# Fitting a nanobody to a DUF7668 domain

An aspartate sits on a strand of the target, a DUF7668 domain-containing protein, offering its negative charge beside a patch of hydrophobic and aromatic side chains. A glutamate-rich loop borders the same site. All structures here are computed, and every statement about binding rests on a prediction of the interface, not on a measurement.

Target sequence: MNKIEVEKNEEEELPIPDLWRPTFKAIVNAFVQKNYELSSGINNVNPVLENTAEQIKEYIEDYGEVLIELPDETWNTSVYICYGNYWNVLIDLYTEGEGLSDLVLKAEVRENNTEYLFDIRMVYVP

Starting nanobody: EVQLQASGGGFVQPGGSLRLSCAASGYISKYYVIGWFRQAPGKEREFVSAISSPLRNRTYYADSVKGRFTISRDNSKNTVYLQMNSLRAEDTATYYCAPKDGDPGVYDPETYAYWGQGTQVTVSS

The predicted pose of the binder on its target:
Amino acid sequence: MNKIEVEKNEEEELPIPDLWRPTFKAIVNAFVQKNYELSSGINNVNPVLENTAEQIKEYIEDYGEVLIELPDETWNTSVYICYGNYWNVLIDLYTEGEGLSDLVLKAEVRENNTEYLFDIRMVYVP
Amino acid sequence: EVQLQASGGGFVQPGGSLRLSCAASGYISKYYVIGWFRQAPGKEREFVSAISSPLRNRTYYADSVKGRFTISRDNSKNTVYLQMNSLRAEDTATYYCAPKDGDPGVYDPETYAYWGQGTQVTVSS
């Protein structure tokens, strides 16, 4: 646990580190409950700004399928890459009718002392 | 900065096949989306197909080409291929490939950059 360092490879996308997976599951569970601002708080996740939450709501609700909790299958295609001072993260989202959807969660992760801080940037369809 | 070179175009009869190649000269970010677009004279560029980075393993197709075209990537050669089968007269166009910065808008030509020279595909009896 206390020796977990995330690789800082600026040249390759990598699978999401195991230590980040519970946080992304919690974020998506909040979105499933339509809590796009993460108002109840999630440990080490910064608040979602009102404009960002509205953008996320629009993409998820206009998609036409029902968002579900992240299944383990997402870890086969969700990726991160180091941008020097932070990691850019893409999480594939799933819907009840489709399974793997076209929706993607974009987030950024930064080191803060011995922890990682998560910033939610957008949800989009490629 | 990356430059992509499209090749493999030619003349083919309806029902025929062609395989286009999109080769990079220089560095390609591994999470760039590589897209194929086509443009007939007097028309705007239209989306044909796109492929994500290897780990993302996503492919995208315009409705007009689904089931006939297949996009693939050979990472050892830094090359993307577009296999075009069951070609029709309306597939006649100059085909272009281009990278994208990984932001939203895979279907929108305005989100792609570094357009290289295209390769002409002509489908006629």

Numbering runs sequentially along each chain, without an antibody scheme. Each variant is made from the baseline, meaning the best design so far, and compared with it. All mutations are in the binder.

## 1. Ser53→Asp + Pro104→Arg

What happens when CDR2 gains an acid and CDR3 a base?

Predicted affinity falls sharply. Ser53 originally hydrogen-bonds to target Glu13, and Pro104 rests against target Met122 and Tyr124. The variant cannot be placed reliably. Aspartate may repel the glutamate, and arginine may fit the nonpolar patch poorly, but their effects cannot be separated.

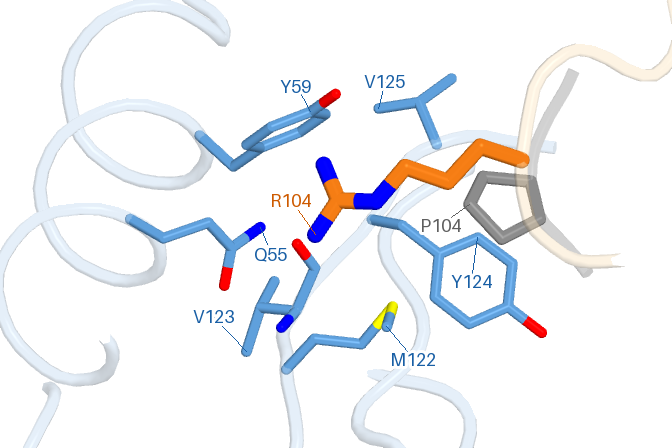
Pro104→Arg is overlaid on the earlier pose, with the old side chain gray, the new one orange and target residues, including Met122 and Tyr124, blue. These views use one predicted model apiece and draw its polar contacts as dashes; the text goes by what most predictions agree on, which may be fewer bonds.

## 2. Gly105→Asp

How does an acid fare in place of this CDR3 glycine?

Predicted affinity decreases. Gly105 only grazes target Val125 and Pro126, and the variant has no dependable pose. The loop may need glycine's flexibility or small size, though the contacts do not settle this.

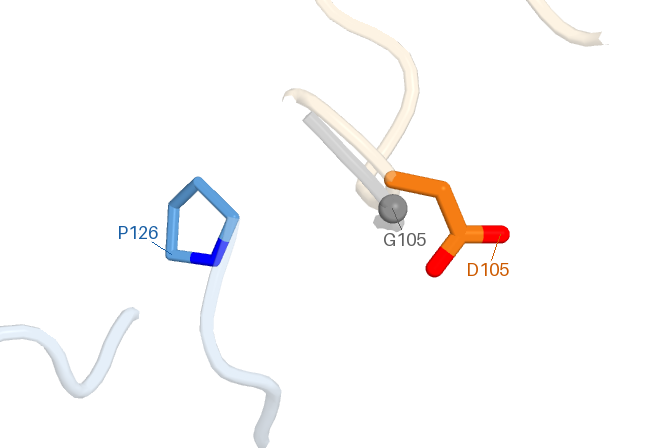
Gly105→Asp is shown with target Pro126.

## 3. Arg56→Pro

What does proline do at this CDR2 position?

It is predicted to destabilize the complex severely. Arg56 forms a salt bridge with target Asp92, hydrogen-bonds to the backbone of target Thr77 and lies against target Val79 and Leu90. Proline lacks that charge, reach and ability to donate hydrogen bonds, which probably explains why no convincing pose emerges.

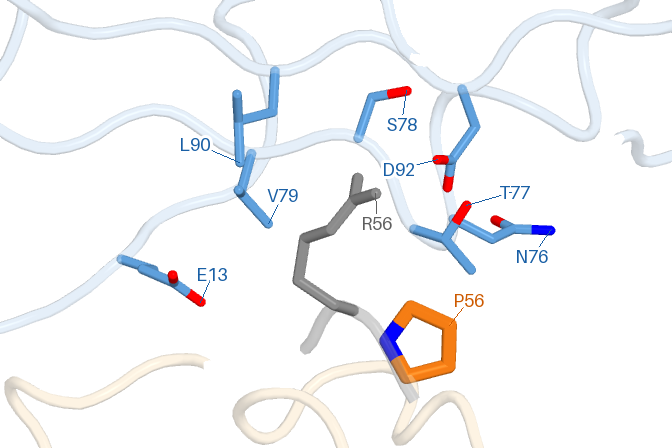
Arg56→Pro is overlaid on the earlier pose near target Thr77, Val79, Leu90 and Asp92.

## 4. Asp103→Gly

What follows from removing this CDR3 side chain?

Predicted affinity rises, and the variant becomes the baseline. Asp103 gives up a salt bridge with target Lys106, but the binder's backbone now hydrogen-bonds to target Tyr124 through Gly103 and to Lys106 through Gly102. Glycine plausibly lets the loop settle into a shape worth more than the lost charge pair.

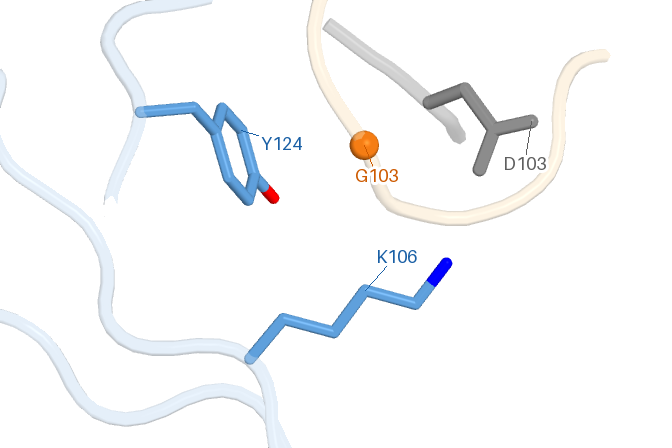
Asp103→Gly appears with target Lys106 and Tyr124.

## 5. Pro104→Trp

How does a large aromatic ring fare in CDR3?

Predicted affinity falls steeply. Proline fits against target Met122 and Tyr124, whereas tryptophan leaves the binder's placement uncertain. Its bulk, or the loss of proline's backbone constraint, may be responsible.

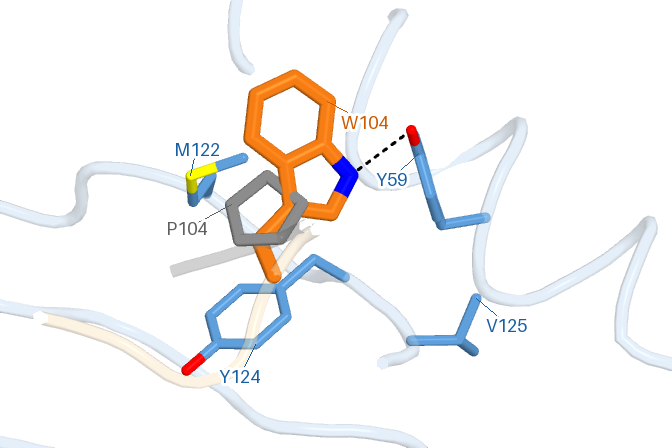
Pro104→Trp is drawn among target Tyr59, Met122, Tyr124 and Val125.

## 6. Leu55→Phe + Pro104→Gly

What if a CDR2 side chain grows while CDR3 loses a ring?

A large decrease in predicted affinity follows, with no reliable pose. In the baseline, Leu55 nestles among target Leu14, Pro15 and Val79, while Pro104 meets target Met122 and Tyr124. Phenylalanine could crowd the first patch, and glycine could vacate the second.

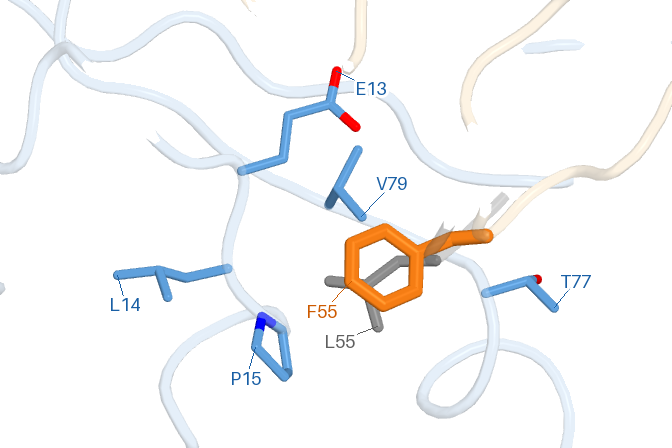
Leu55→Phe is shown beside target Glu13, Leu14, Pro15 and Val79.

## 7. Tyr31→His + Gly103→Ile

What comes of pairing histidine in CDR1 with isoleucine in CDR3?

The pair is predicted to destabilize the complex greatly. Tyr31 has no consistent target contact, while the Gly103 backbone bonds to target Tyr124. Branched isoleucine may disfavor that loop shape, but the new pose is uncertain and histidine may also contribute.

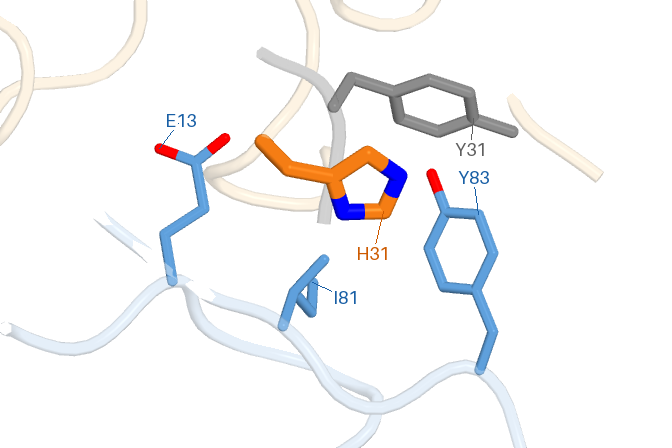
Tyr31→His appears near target Glu13, Ile81 and Tyr83.

## 8. Gly103→Ala + Gly105→Asp

What happens when both of these CDR3 glycines gain side chains?

Predicted affinity decreases sharply. No trustworthy pose shows what becomes of Gly103's bond to target Tyr124 or Gly105's light touch on target Val125 and Pro126. The loop may lose needed freedom, although Gly105→Asp is already unfavorable alone in variant 2, so alanine's share is unknown.

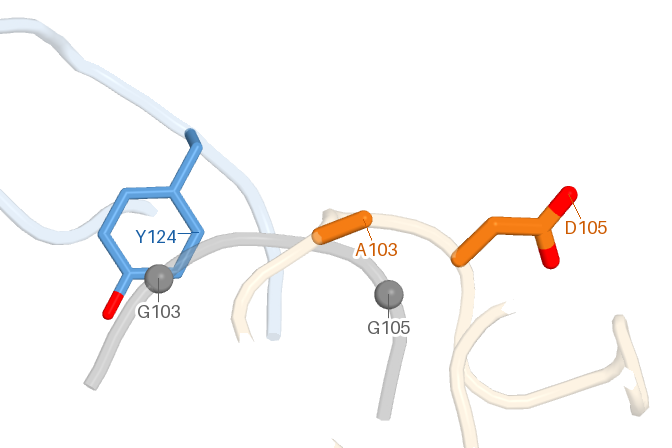
Gly103→Ala + Gly105→Asp is shown with target Tyr124.

## 9. Tyr27→Arg + Tyr31→Arg

How do arginines compare with tyrosines in CDR1?

Predicted affinity increases, and both mutations enter the baseline. Arg27 lies against target Glu11, as tyrosine does. Position 31, previously unengaged, now hydrogen-bonds to the backbone of target Glu10 and leans on target Ile81 and Tyr83.

Neighboring contacts shift too. Binder Lys30 gains contact with target Glu12 and a backbone-to-backbone hydrogen bond with target Glu13. Binder Ser29 loses its bond to the Glu11 backbone, and binder Tyr32 leaves target Ile81 and Leu90. The new contacts point toward Arg31, but neither mutation is tested alone.

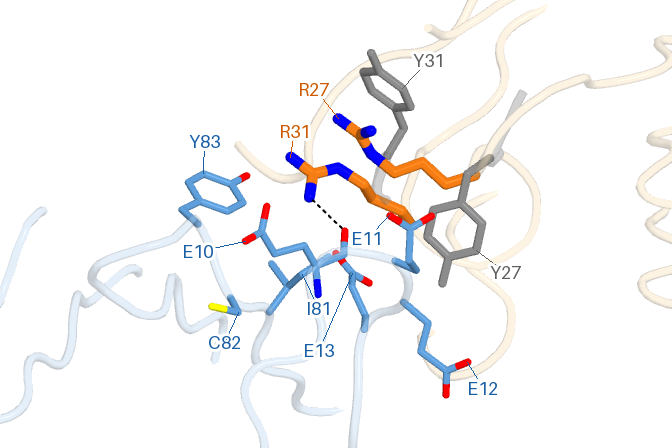
Tyr27→Arg + Tyr31→Arg is drawn with target Glu10 through Glu13, Ile81 and Tyr83.

## 10. Pro104→Gly

What does glycine do here on its own?

Predicted affinity falls far below the baseline. The binder adopts a different pose, in which residue 104 leaves target Met122 and Tyr124 and merely brushes target Tyr59, Asp62, Tyr63 and Val125. This suggests that proline helps hold the binder in position.

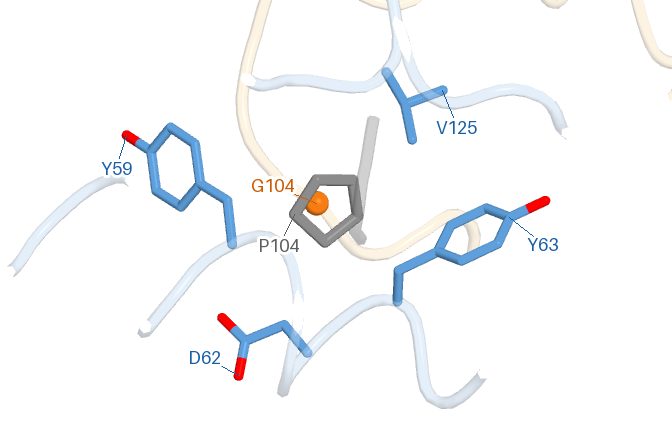
Pro104→Gly is shown near target Tyr59, Asp62, Tyr63 and Val125, with the old binder overlaid on the new pose.

## 11. Pro104→Ala

How does a methyl group compare with the proline ring?

Alanine is predicted to destabilize the complex strongly. It keeps contact with target Tyr124 but loses target Met122. Reduced packing and a looser backbone are both plausible causes.

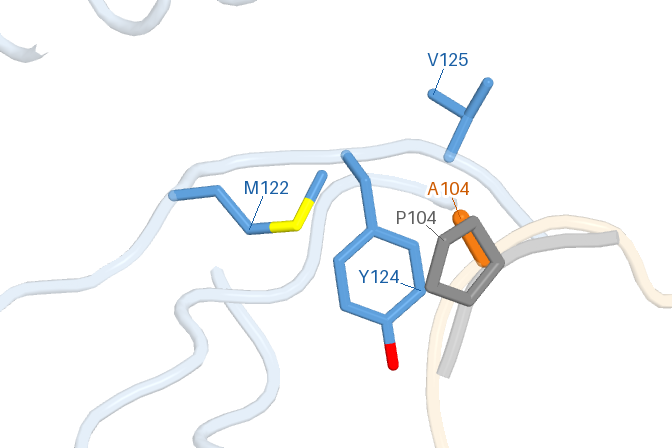
Pro104→Ala appears beside target Met122, Tyr124 and Val125.

## 12. Arg27→Asn

What if this CDR1 residue becomes shorter and neutral?

Predicted affinity rises, so Asn27 is carried forward. Arginine rests against target Glu11, whereas asparagine only skims Glu11 and Glu12. The contacts do not explain the gain, but positive charge appears unnecessary here despite the acidic neighbors.

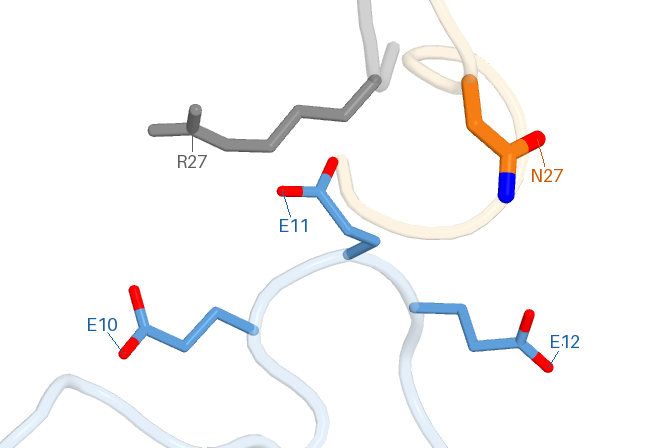
Arg27→Asn is shown with target Glu10, Glu11 and Glu12.

## 13. Pro104→Ile

How does a branched hydrophobic residue fare at this CDR3 position?

Predicted affinity decreases greatly. Like proline, isoleucine contacts target Met122 and Tyr124. It also reaches target Lys106, and binder Asp101 gains a hydrogen bond to target Tyr83. Since the added contacts do not compensate, proline's particular shape and backbone constraint probably matter more than hydrophobic contact alone.

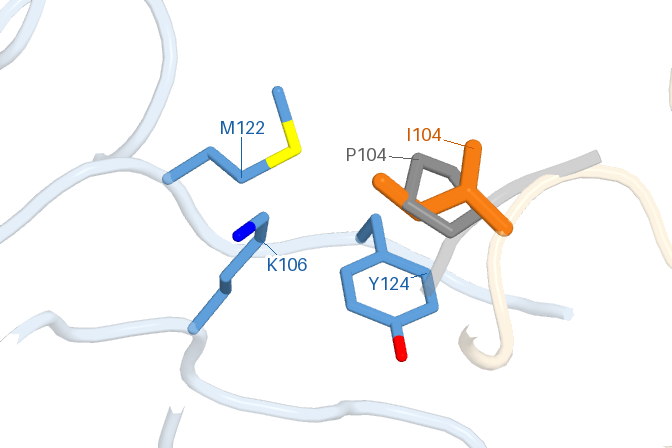
Pro104→Ile is drawn with target Lys106, Met122 and Tyr124.

## 14. Asn27→Met + Lys30→Arg

What do methionine and a different base do in CDR1?

Together they bring a steep fall in predicted affinity. Met27 loses asparagine's faint contact with target Glu11 and Glu12. Arg30 stays against Glu12 and adds a salt bridge to it, but lacks lysine's backbone bond to target Glu13. That trade may be costly, though neither mutation is isolated.

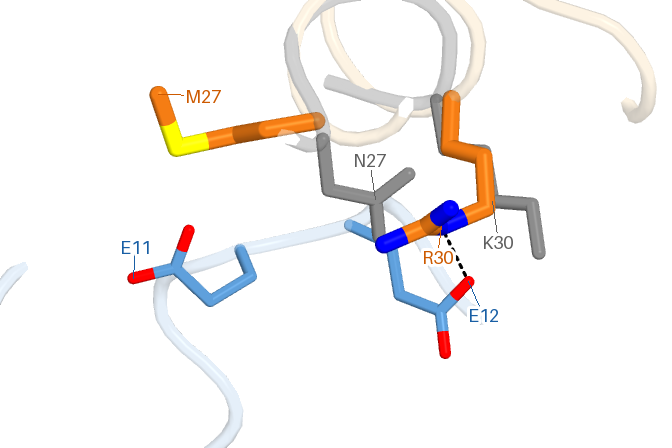
Asn27→Met + Lys30→Arg appears with target Glu11 and Glu12.

## 15. Pro104→Ala + Tyr107→Trp

What happens when one CDR3 residue shrinks and another grows?

The combination is predicted to destabilize the complex severely. Ala104 again keeps target Tyr124 and loses target Met122. Tyr107 lies against target Pro126, whereas Trp107 hydrogen-bonds to its backbone, and binder Asp101 gains a bond to target Tyr83. Alanine alone is already very unfavorable, so tryptophan's own effect is unclear.

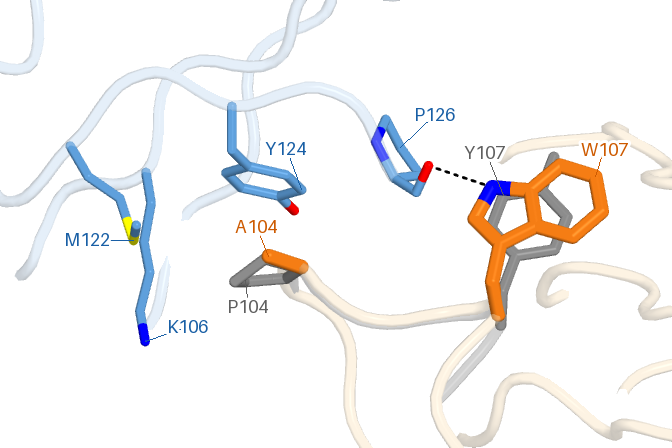
Pro104→Ala + Tyr107→Trp is shown with target Lys106, Met122, Tyr124 and Pro126.

## What the target wants

The best design is variant 12, carrying Tyr27→Asn + Tyr31→Arg + Asp103→Gly. Its predicted affinity is far above that of the start, and its interface is modelled with confidence.

Final nanobody: EVQLQASGGGFVQPGGSLRLSCAASGNISKRYVIGWFRQAPGKEREFVSAISSPLRNRTYYADSVKGRFTISRDNSKNTVYLQMNSLRAEDTATYYCAPKDGGPGVYDPETYAYWGQGTQVTVSS

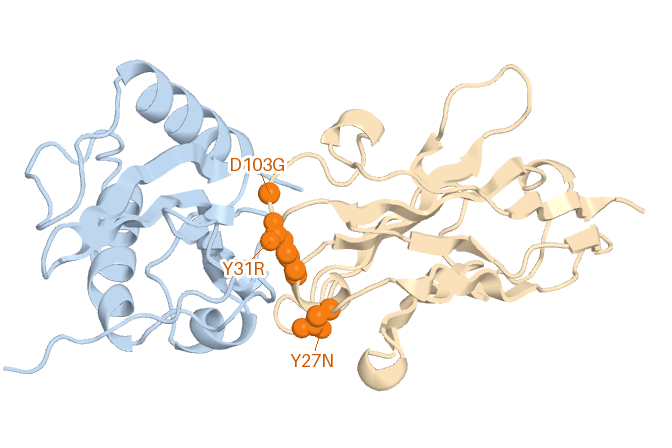
The final complex shows the target in pale blue and the binder in pale orange, with side chains that differ from the start as orange spheres.

In CDR2, the predictions favor keeping Arg56, which joins binder Arg58 in pairing with target Asp92. The binder's small, polar Ser53 bonds to target Glu13, and its aliphatic Leu55 covers target Leu14, Pro15 and Val79. Of these positions, only 56 is tested alone.

In CDR1, they favor a design that bonds to the acidic loop's backbone through Lys30 and Arg31, with Arg31 also covering target Ile81 and Tyr83. Neutral asparagine is preferred to arginine at 27.

In CDR3, they favor flexible glycine at 103 beside rigid proline at 104, facing target Met122 and Tyr124. Binder Val106, Tyr107 and framework Tyr60 supply nonpolar surface around target Pro126.

The predictions argue against replacing Pro104, putting proline at 56 or placing aspartate at 105. At this site, loop shape and backbone hydrogen bonds appear to be better guides than added bulk or an extra salt bridge.